Designing a minibinder against a pentapeptide repeat-containing protein

The target was a pentapeptide repeat-containing protein from Bacteroidota.

Target sequence: MTSIYDTGFRNAAFKNCKILGVDFTRCNKYMFSFSFDNCIMDYCTFYGTKLKKTKFLQCSLKEVDFSETDLTSALFTKSDLTGAVFSKTLLEKADFKSATNISIDPEFNTLKKAKFSAFQLEGLLLKYQLDIQYDN

Starting binder sequence: MKEQLKEIGRLYFAGKISEMEVMFRILDVFEEYEIEVASFELEFFINEDGEREFEAIVYDEEGEPIILTAAENGTVTVLDAEEINN

The predicted pose of the binder on its target:
Amino acid sequence: MTSIYDTGFRNAAFKNCKILGVDFTRCNKYMFSFSFDNCIMDYCTFYGTKLKKTKFLQCSLKEVDFSETDLTSALFTKSDLTGAVFSKTLLEKADFKSATNISIDPEFNTLKKAKFSAFQLEGLLLKYQLDIQYDN
Amino acid sequence: MKEQLKEIGRLYFAGKISEMEVMFRILDVFEEYEIEVASFELEFFINEDGEREFEAIVYDEEGEPIILTAAENGTVTVLDAEEINN
Repeated sequence: MTSIYDTGFRNAAFKNCKILGVDFTRCNKYMFSFSFDNCIMDYCTFYGTKLKKTKFLQCSLKEVDFSETDLTSALFTKSDLTGAVFSKTLLEKADFKSATNISIDPEFNTLKKAKFSAFQLEGLLLKYQLDIQYDN
Repeated sequence: MKEQLKEIGRLYFAGKISEMEVMFRILDVFEEYEIEVASFELEFFINEDGEREFEAIVYDEEGEPIILTAAENGTVTVLDAEEINN
């Protein structure tokens, strides 16, 4: 028999919020699963947190620290990742198809089955300083 | 507990705390009263009168809600489950 009181499941949903420079590792004691819709979250840190399947919908995520974060199957739909840091980040199946300004080094992150559009792939190669030309 | 929650709304529109401090201070109040939070929802919007407003909805482990609403005109309300059902 499984009681709903046997879970530790908690949810926190934010819509239209300005969440600047927040250290979400402080939320570990609450064990929240997060969702963000149309939030400005610049300069936040999620260092070392577990954010599987987290949704960042239409968010500003400028200079956010996702280092050592589990973002397996996370969504970055229409979200701006300018300057966001991904180091030792689990991004298996993470969806970047409509995200912008990504910069992710594949040598230091887990990207198995992560989803990208063609114009985002240059963001995986930025350390090489390539001169990339696109044909239309 | 309600007056502590109302003070959070007043502090926000007085420019004394940020939007994220609204969440952390609300959670601190629930922790002080030893109430476990199952979910937390926070939304900022423009209300029918054209004023900035926020609504925080907090559910305990039994699914009972407490709703804090604050508007920039100074109106601040807290409704518990009994008040919501009436």

All structures and changes in binding described here were predicted by computer, and none was measured in the lab.

Trial 1. Once E43L was in the binder's sequence, predicted affinity was essentially unchanged. Glu43, on the binder's first strand, had lain against the target's Lys15 and formed a salt bridge with it. Leucine, which has no charge, rested on the target's Ala13 instead. The salt bridge therefore seemed dispensable, but with nothing gained, the starting sequence remained the working design.

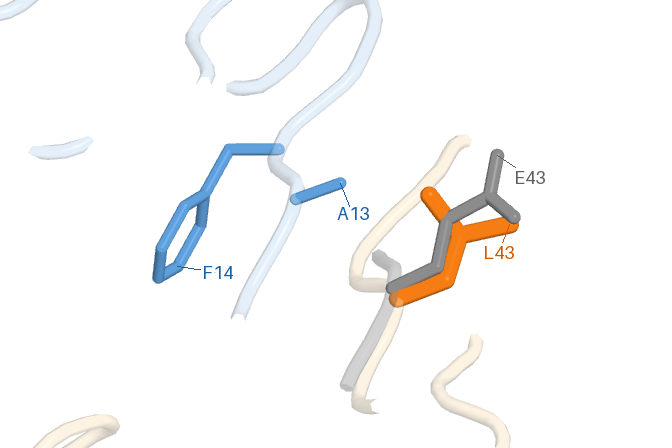
E43L near the target's Ala13 and Phe14, with the old binder laid onto the new pose, the old side chain gray, the new one orange and target residues blue. Dashes in these pictures mark polar contacts in a single prediction; a bond that most other predictions lack is treated as absent in the text.

Trial 2. Against the target, the M23K form was predicted to perform far worse than the working design. Met23, on the binder's second helix, had packed against the target's Phe14, whereas the lysine variant yielded no reliable bound structure. A likely reason is the cost of burying a charge in a hydrophobic patch. Methionine was retained.

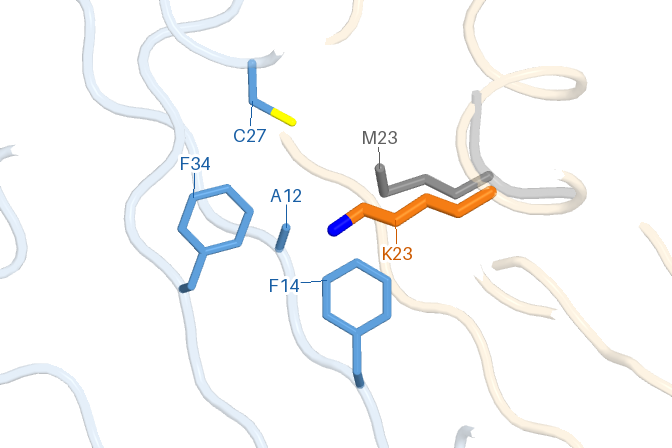
M23K laid onto the earlier design's pose, with the target's Ala12, Phe14, Cys27 and Phe34.

Trial 3. With S39H applied, binding to the target was expected to hold roughly steady. Ser39, on the binder's first strand, had rested against the target's Asn11, which the larger histidine only grazed. This side-chain contact apparently contributed little, and the mutation was not carried forward.

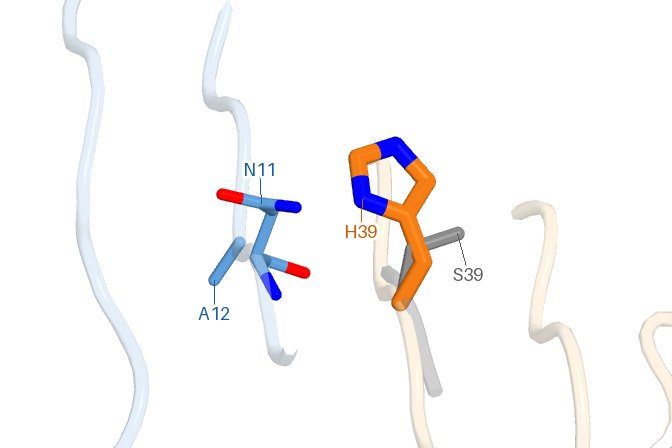
S39H beside the target's Asn11 and Ala12.

Trial 4. Once E43D was in the sequence, predicted affinity was much lower, and the mutation was dropped. The salt bridge from binder position 43 to the target's Lys15 gave way to a complex that could not be modelled with confidence. Lost charge pairing is a poor explanation, since leucine had been tolerated. Aspartate is shorter than glutamate and poorly suited to β-strands, so it may have unsettled the strand itself.

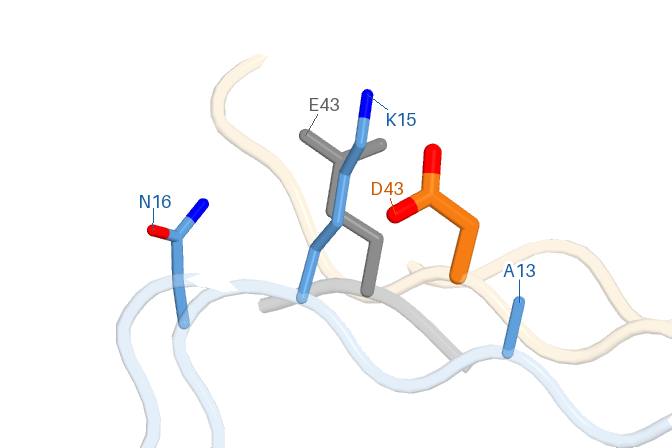
E43D with the target's Ala13, Lys15 and Asn16.

Trial 5. The E43H form was predicted to fare far worse against the target than the working design. Again, no dependable pose emerged to replace the one in which the binder's Glu43 met the target's Lys15. A rigid ring may fit here less readily than a flexible chain, though there were no trustworthy contacts to confirm this. Glutamate stayed.

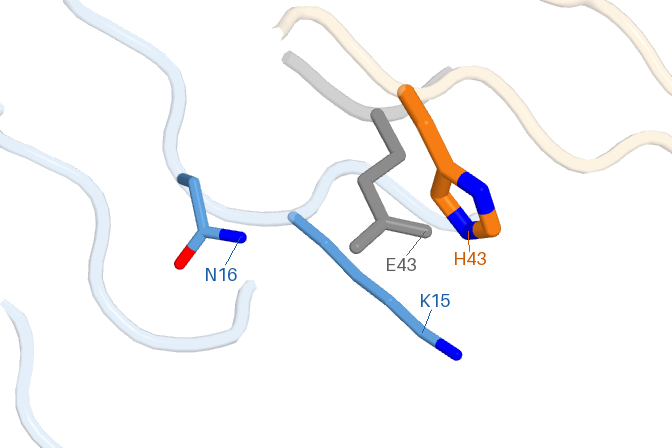
E43H with the target's Lys15 and Asn16.

Trial 6. With F40I applied, modelled binding was about the same. The binder's Phe40 had hydrogen-bonded backbone to backbone with the target's Asn11 and Ala13, as paired β-strands do, while its ring packed on the target's Phe14 and Phe32. Isoleucine preserved the pairing and leaned on the target's Ala12 instead. A hydrophobic, strand-friendly residue seemed sufficient, but it offered no advantage and was not adopted.

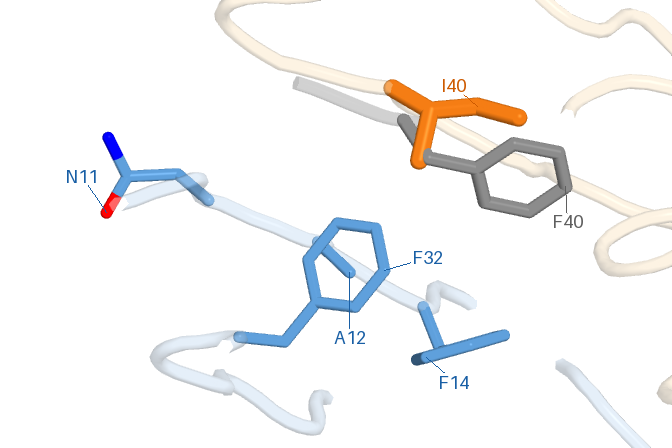
F40I among the target's Asn11, Ala12, Phe14 and Phe32.

Trial 7. Once F40T was in the sequence, computed affinity was lower. The binder's residue 40 lost its packing on the target's Phe14 and Phe32, and its backbone partners changed from Asn11 and Ala13 to Phe9 and Asn11. Threonine is branched like isoleucine but smaller and polar, which suggests that hydrophobic bulk helped hold the strands in register. Phenylalanine was kept.

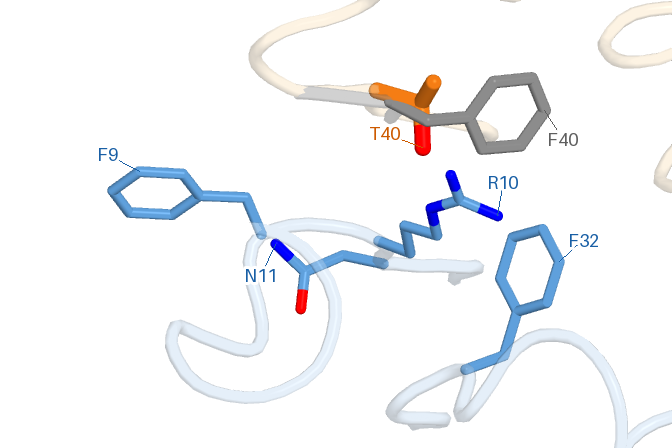
F40T with the target's Phe9, Arg10, Asn11 and Phe32, the old binder laid onto the new pose.

Trial 8. Against the target, the L27A form was expected to do worse than the working design. Leu27, on the binder's second helix, had packed on the target's Tyr30 and Phe32, but alanine reached only Tyr30. The pose shifted: the binder's Glu21 formed a salt bridge with the target's Arg26, its Asp28 and Glu31 hydrogen-bonded to the target's Tyr5, and its Met20 left the target's Val22. The new polar contacts apparently could not replace leucine's fit, and the variant was discarded.

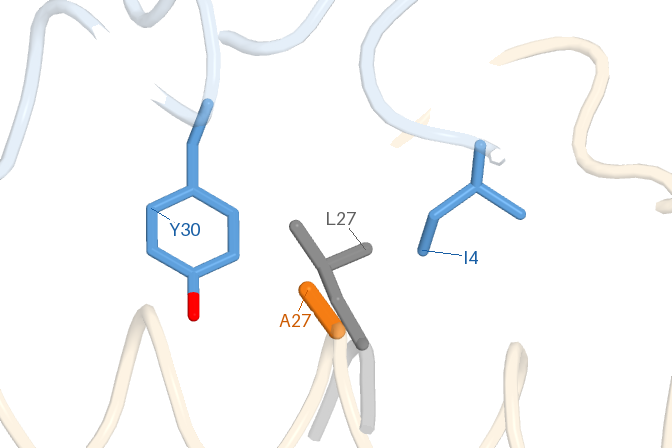
L27A with the target's Ile4 and Tyr30, the old binder laid onto the new pose.

Trial 9. With S39P applied, predicted binding was reduced. The binder's Ser39 had contacted the target's Asn11, whereas proline lay against the target's Ile4 and Phe9. Proline has no backbone NH and restricts the chain's geometry, so it probably distorted a strand that had accepted histidine. Serine remained.

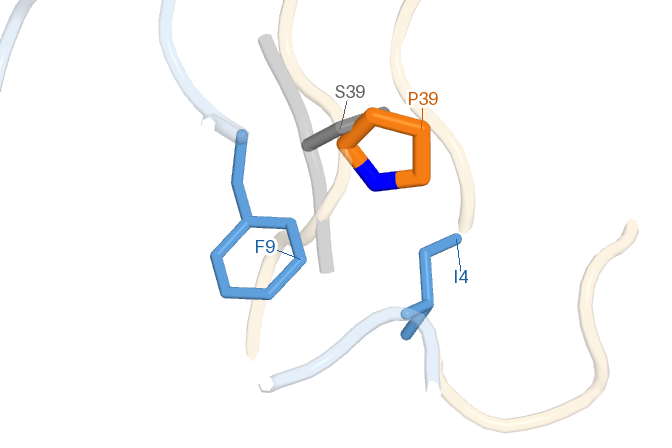
S39P with the target's Ile4 and Phe9, the old binder laid onto the new pose.

Trial 10. Once E19W was in the sequence, predicted affinity fell sharply. Glu19, on the binder's second helix, had lain against Lys18 in a target loop and hydrogen-bonded to its backbone. The tryptophan variant had no convincing docked arrangement and was rejected. Its large ring cannot accept a hydrogen bond as a carboxylate does, and it may also have crowded the loop.

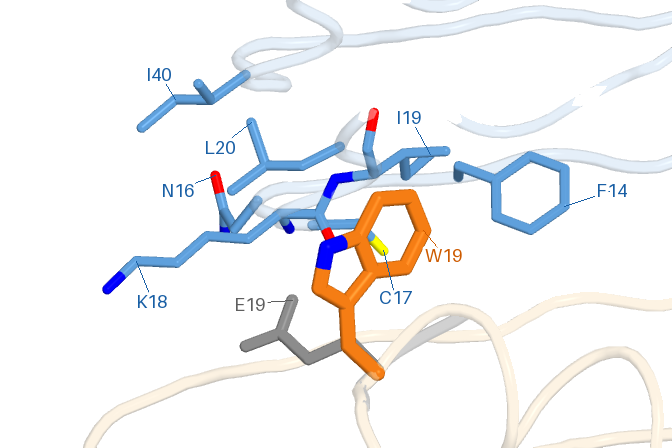
E19W laid onto the earlier design's pose, with nearby target residues including Asn16, Cys17, Lys18 and Ile19.

Trial 11. The M20A form was predicted to perform far better against the target than the working design. Met20, on the binder's second helix, had packed on the target's Ile19, Val22 and Phe24. Alanine only brushed the target's Lys18, Ile19 and Val22, and the pose shifted. Lost packing does not by itself explain a gain, but the long methionine may have kept the helix from settling into a better position. M20A became part of the working design.

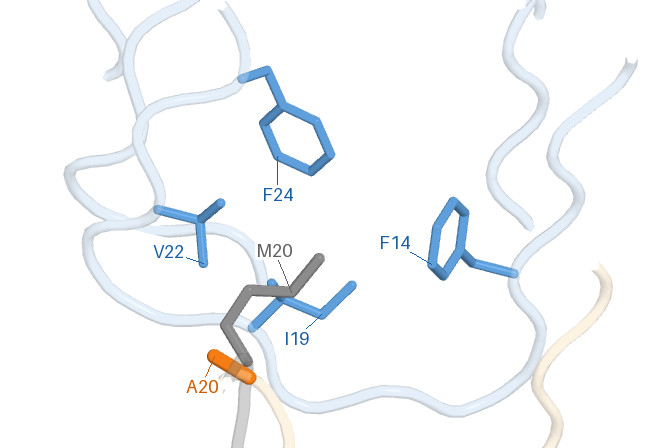
M20A facing the target's Phe14, Ile19, Val22 and Phe24.

Trial 12. With E19F applied to this new working design, binding was expected to weaken. Phenylalanine packed on the target's Cys17, giving up the contact and backbone hydrogen bond that the binder's Glu19 had made with the target's Lys18. Taken with the tryptophan result, this suggested that the loop was better served by a hydrogen-bond acceptor than by an aromatic ring. The mutation was set aside.

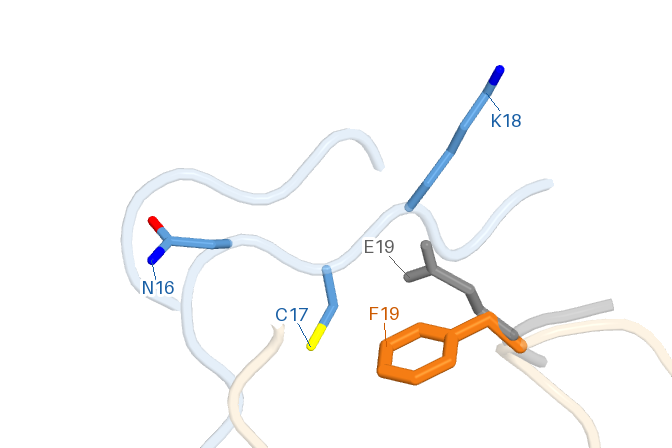
E19F beside the target's Asn16, Cys17 and Lys18.

Trial 13. Once L27Q was in the sequence, modelled affinity was far lower. In the working design the binder's Leu27 rested on the target's Tyr30, while glutamine made only a glancing contact with the target's Cys27. A polar amide was presumably a poor partner for this aromatic surface. The binder's Ser39 gained packing on the target's Asn11, apparently too little to compensate, and leucine stayed.

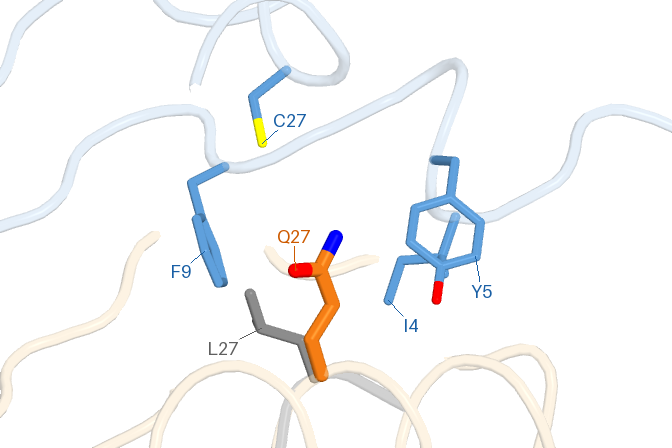
L27Q with the target's Ile4, Tyr5, Phe9 and Cys27, the old binder laid onto the new pose.

Trial 14. Against the target, the E19D form was computed to outperform the working design. Like glutamate, the binder's Asp19 lay against the target's Lys18 and hydrogen-bonded to its backbone. Elsewhere, the binder's Ser39 gained packing on the target's Asn11, and its Phe44 on the target's Asn16. The shorter side chain may have let the partners sit closer while keeping the same bond. E19D joined M20A in the working design.

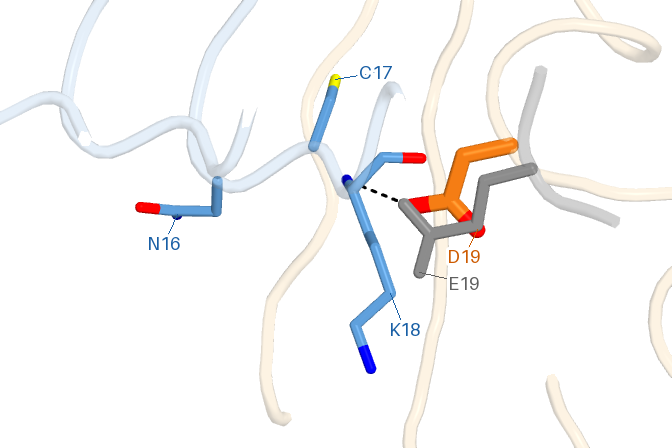
E19D beside the target's Asn16, Cys17 and Lys18.

Trial 15. With E43K applied, predicted binding was maintained, and the working design stayed as it was. The binder's Lys43 still packed on the target's Lys15, without the salt bridge. The backbones of the binder's Glu61 and Gly63 gained hydrogen bonds to the target's Tyr5. Meanwhile, the binder's Leu27 lost the target's Phe32, and its Ala38 and Ser39 lost the target's Asn11. Tolerance of a reversed charge suggested that shape and strand compatibility mattered more than charge at position 43.

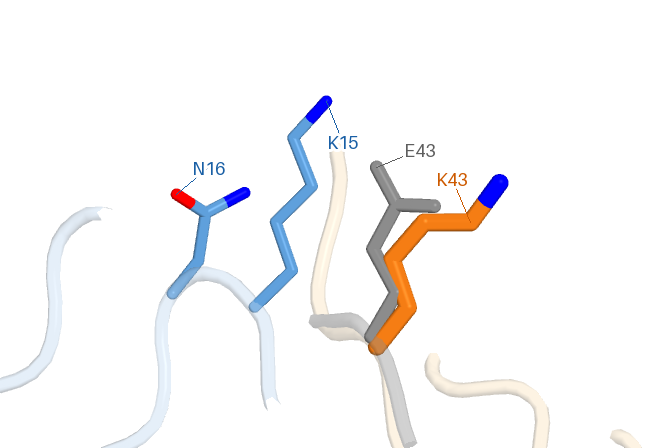
E43K with the target's Lys15 and Asn16.

Trial 16. Once L27I was in the sequence, expected affinity was lower. Isoleucine packed on the target's Tyr30 and Phe32, just as the binder's Leu27 had. However, the binder's Glu31 lost its salt bridge to the target's Lys29, and its Val37 lost contact with the target's Phe32. Branching closer to the backbone may have nudged these neighbors out of place. Leucine was retained.

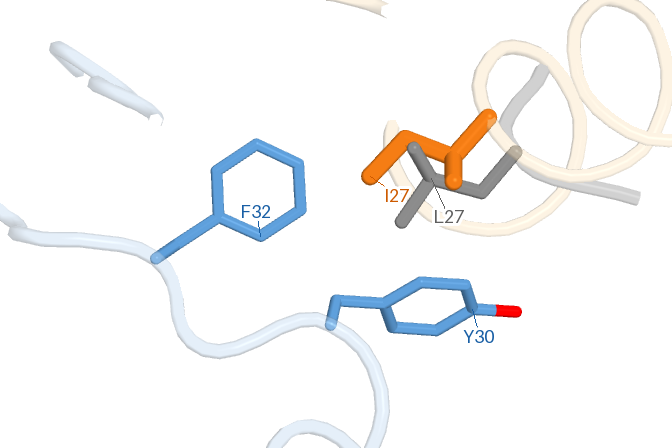
L27I against the target's Tyr30 and Phe32.

Trial 17. The L5F form was predicted to do far worse against the target than the working design, and it was dropped. Position 5, on the binder's first helix, made no lasting target contact as either leucine or phenylalanine. The binder's Glu41 gained packing on the target's Ala13, and its Phe44 lost packing on the target's Asn16. These small changes do not explain so large a decline, and the ring may instead have disturbed the binder's own fold.

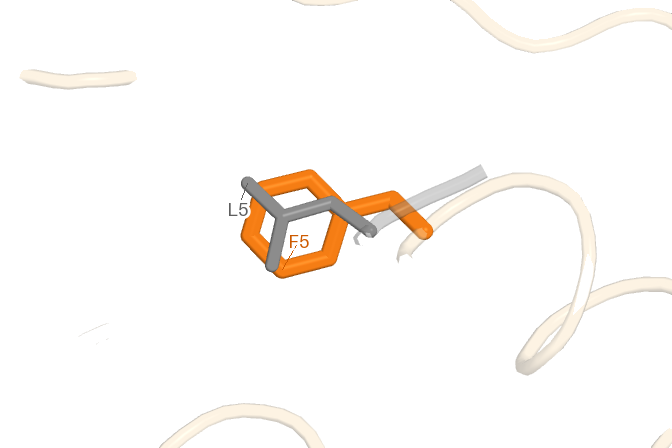
L5F, with no target residue close enough to be drawn.

Trial 18. With E36Q applied, computed binding was little changed. Glu36, in the binder loop before the first strand, had formed a salt bridge with the target's Arg10, whereas neutral glutamine found no stable partner on the target. The bridge seemed to add little, as is common for charge pairs near solvent. The mutation was not kept.

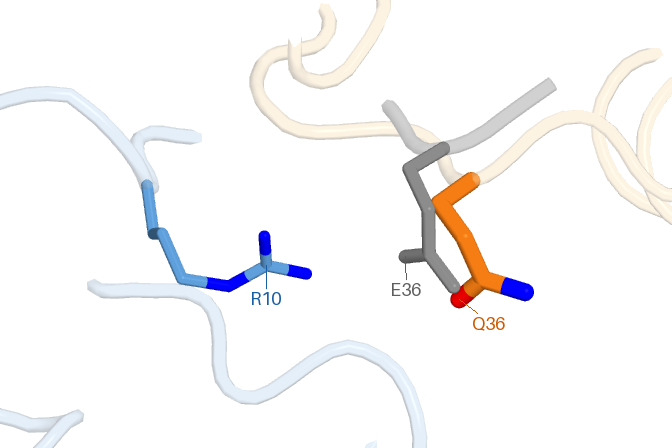
E36Q near the target's Arg10.

Trial 19. Once M23F was in the sequence, predicted affinity was higher. The binder's Met23 had packed on the target's Phe14, and phenylalanine extended that contact to the target's Ala12 and Phe32. In exchange, the binder's Val37 lost its backbone hydrogen bond to the target's Arg10, its Ser39 left the target's Asn11, and its Phe40 left the target's Phe14. The ring probably filled the hydrophobic patch well enough to outweigh these losses, and M23F was carried forward.

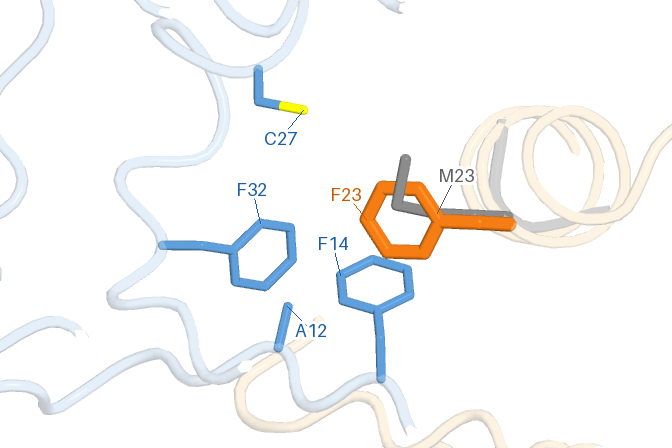
M23F among the target's Ala12, Phe14, Cys27 and Phe32.

The best design overall combined M20A, E19D and M23F, all on the second helix. It was predicted to bind far better than the starting design, with a confidently modelled interface.

Final binder sequence: MKEQLKEIGRLYFAGKISDAEVFFRILDVFEEYEIEVASFELEFFINEDGEREFEAIVYDEEGEPIILTAAENGTVTVLDAEEINN

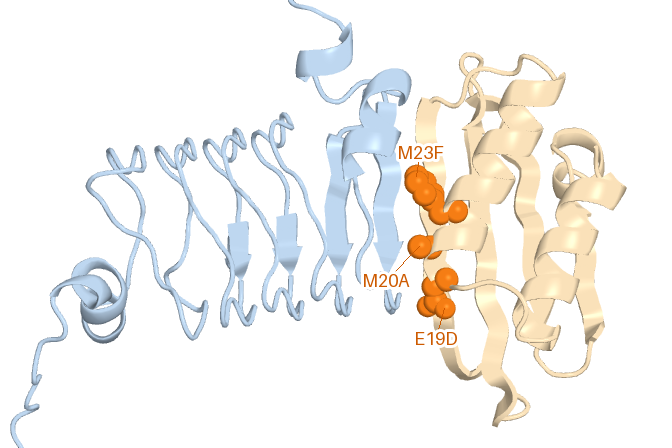
The whole final complex, with the target pale blue, the binder pale orange and the side chains that differ from the start as orange spheres.

For this target, the predictions favored a binder that paired one strand with it and laid a helix alongside. The backbones of binder residues 38, 40, 42 and 44 bonded to the target's Asn11, Ala13 and Lys15, while the binder's Leu42 packed on the target's Phe14 and Cys17. Along this strand, the predictions favored phenylalanine or isoleucine over threonine at 40 and disfavored proline at 39. Position 43 accepted glutamate, leucine or lysine, but not aspartate or histidine. The salt bridges from binder positions 36 and 43 appeared optional.

On the binder's helix, the predictions favored a short acidic residue at 19 for the backbone of the target's Lys18, a small residue at 20, phenylalanine at 23 for the target's Ala12, Phe14 and Phe32, and leucine specifically at 27 for the target's Tyr30 and Phe32. The binder's Phe24 also packed on the target's Val22, Arg26 and Cys27, though it was never varied. The choices to avoid were aromatic rings at 19, lysine at 23, smaller, polar or β-branched residues at 27, and phenylalanine at 5, even though that position lay away from the interface.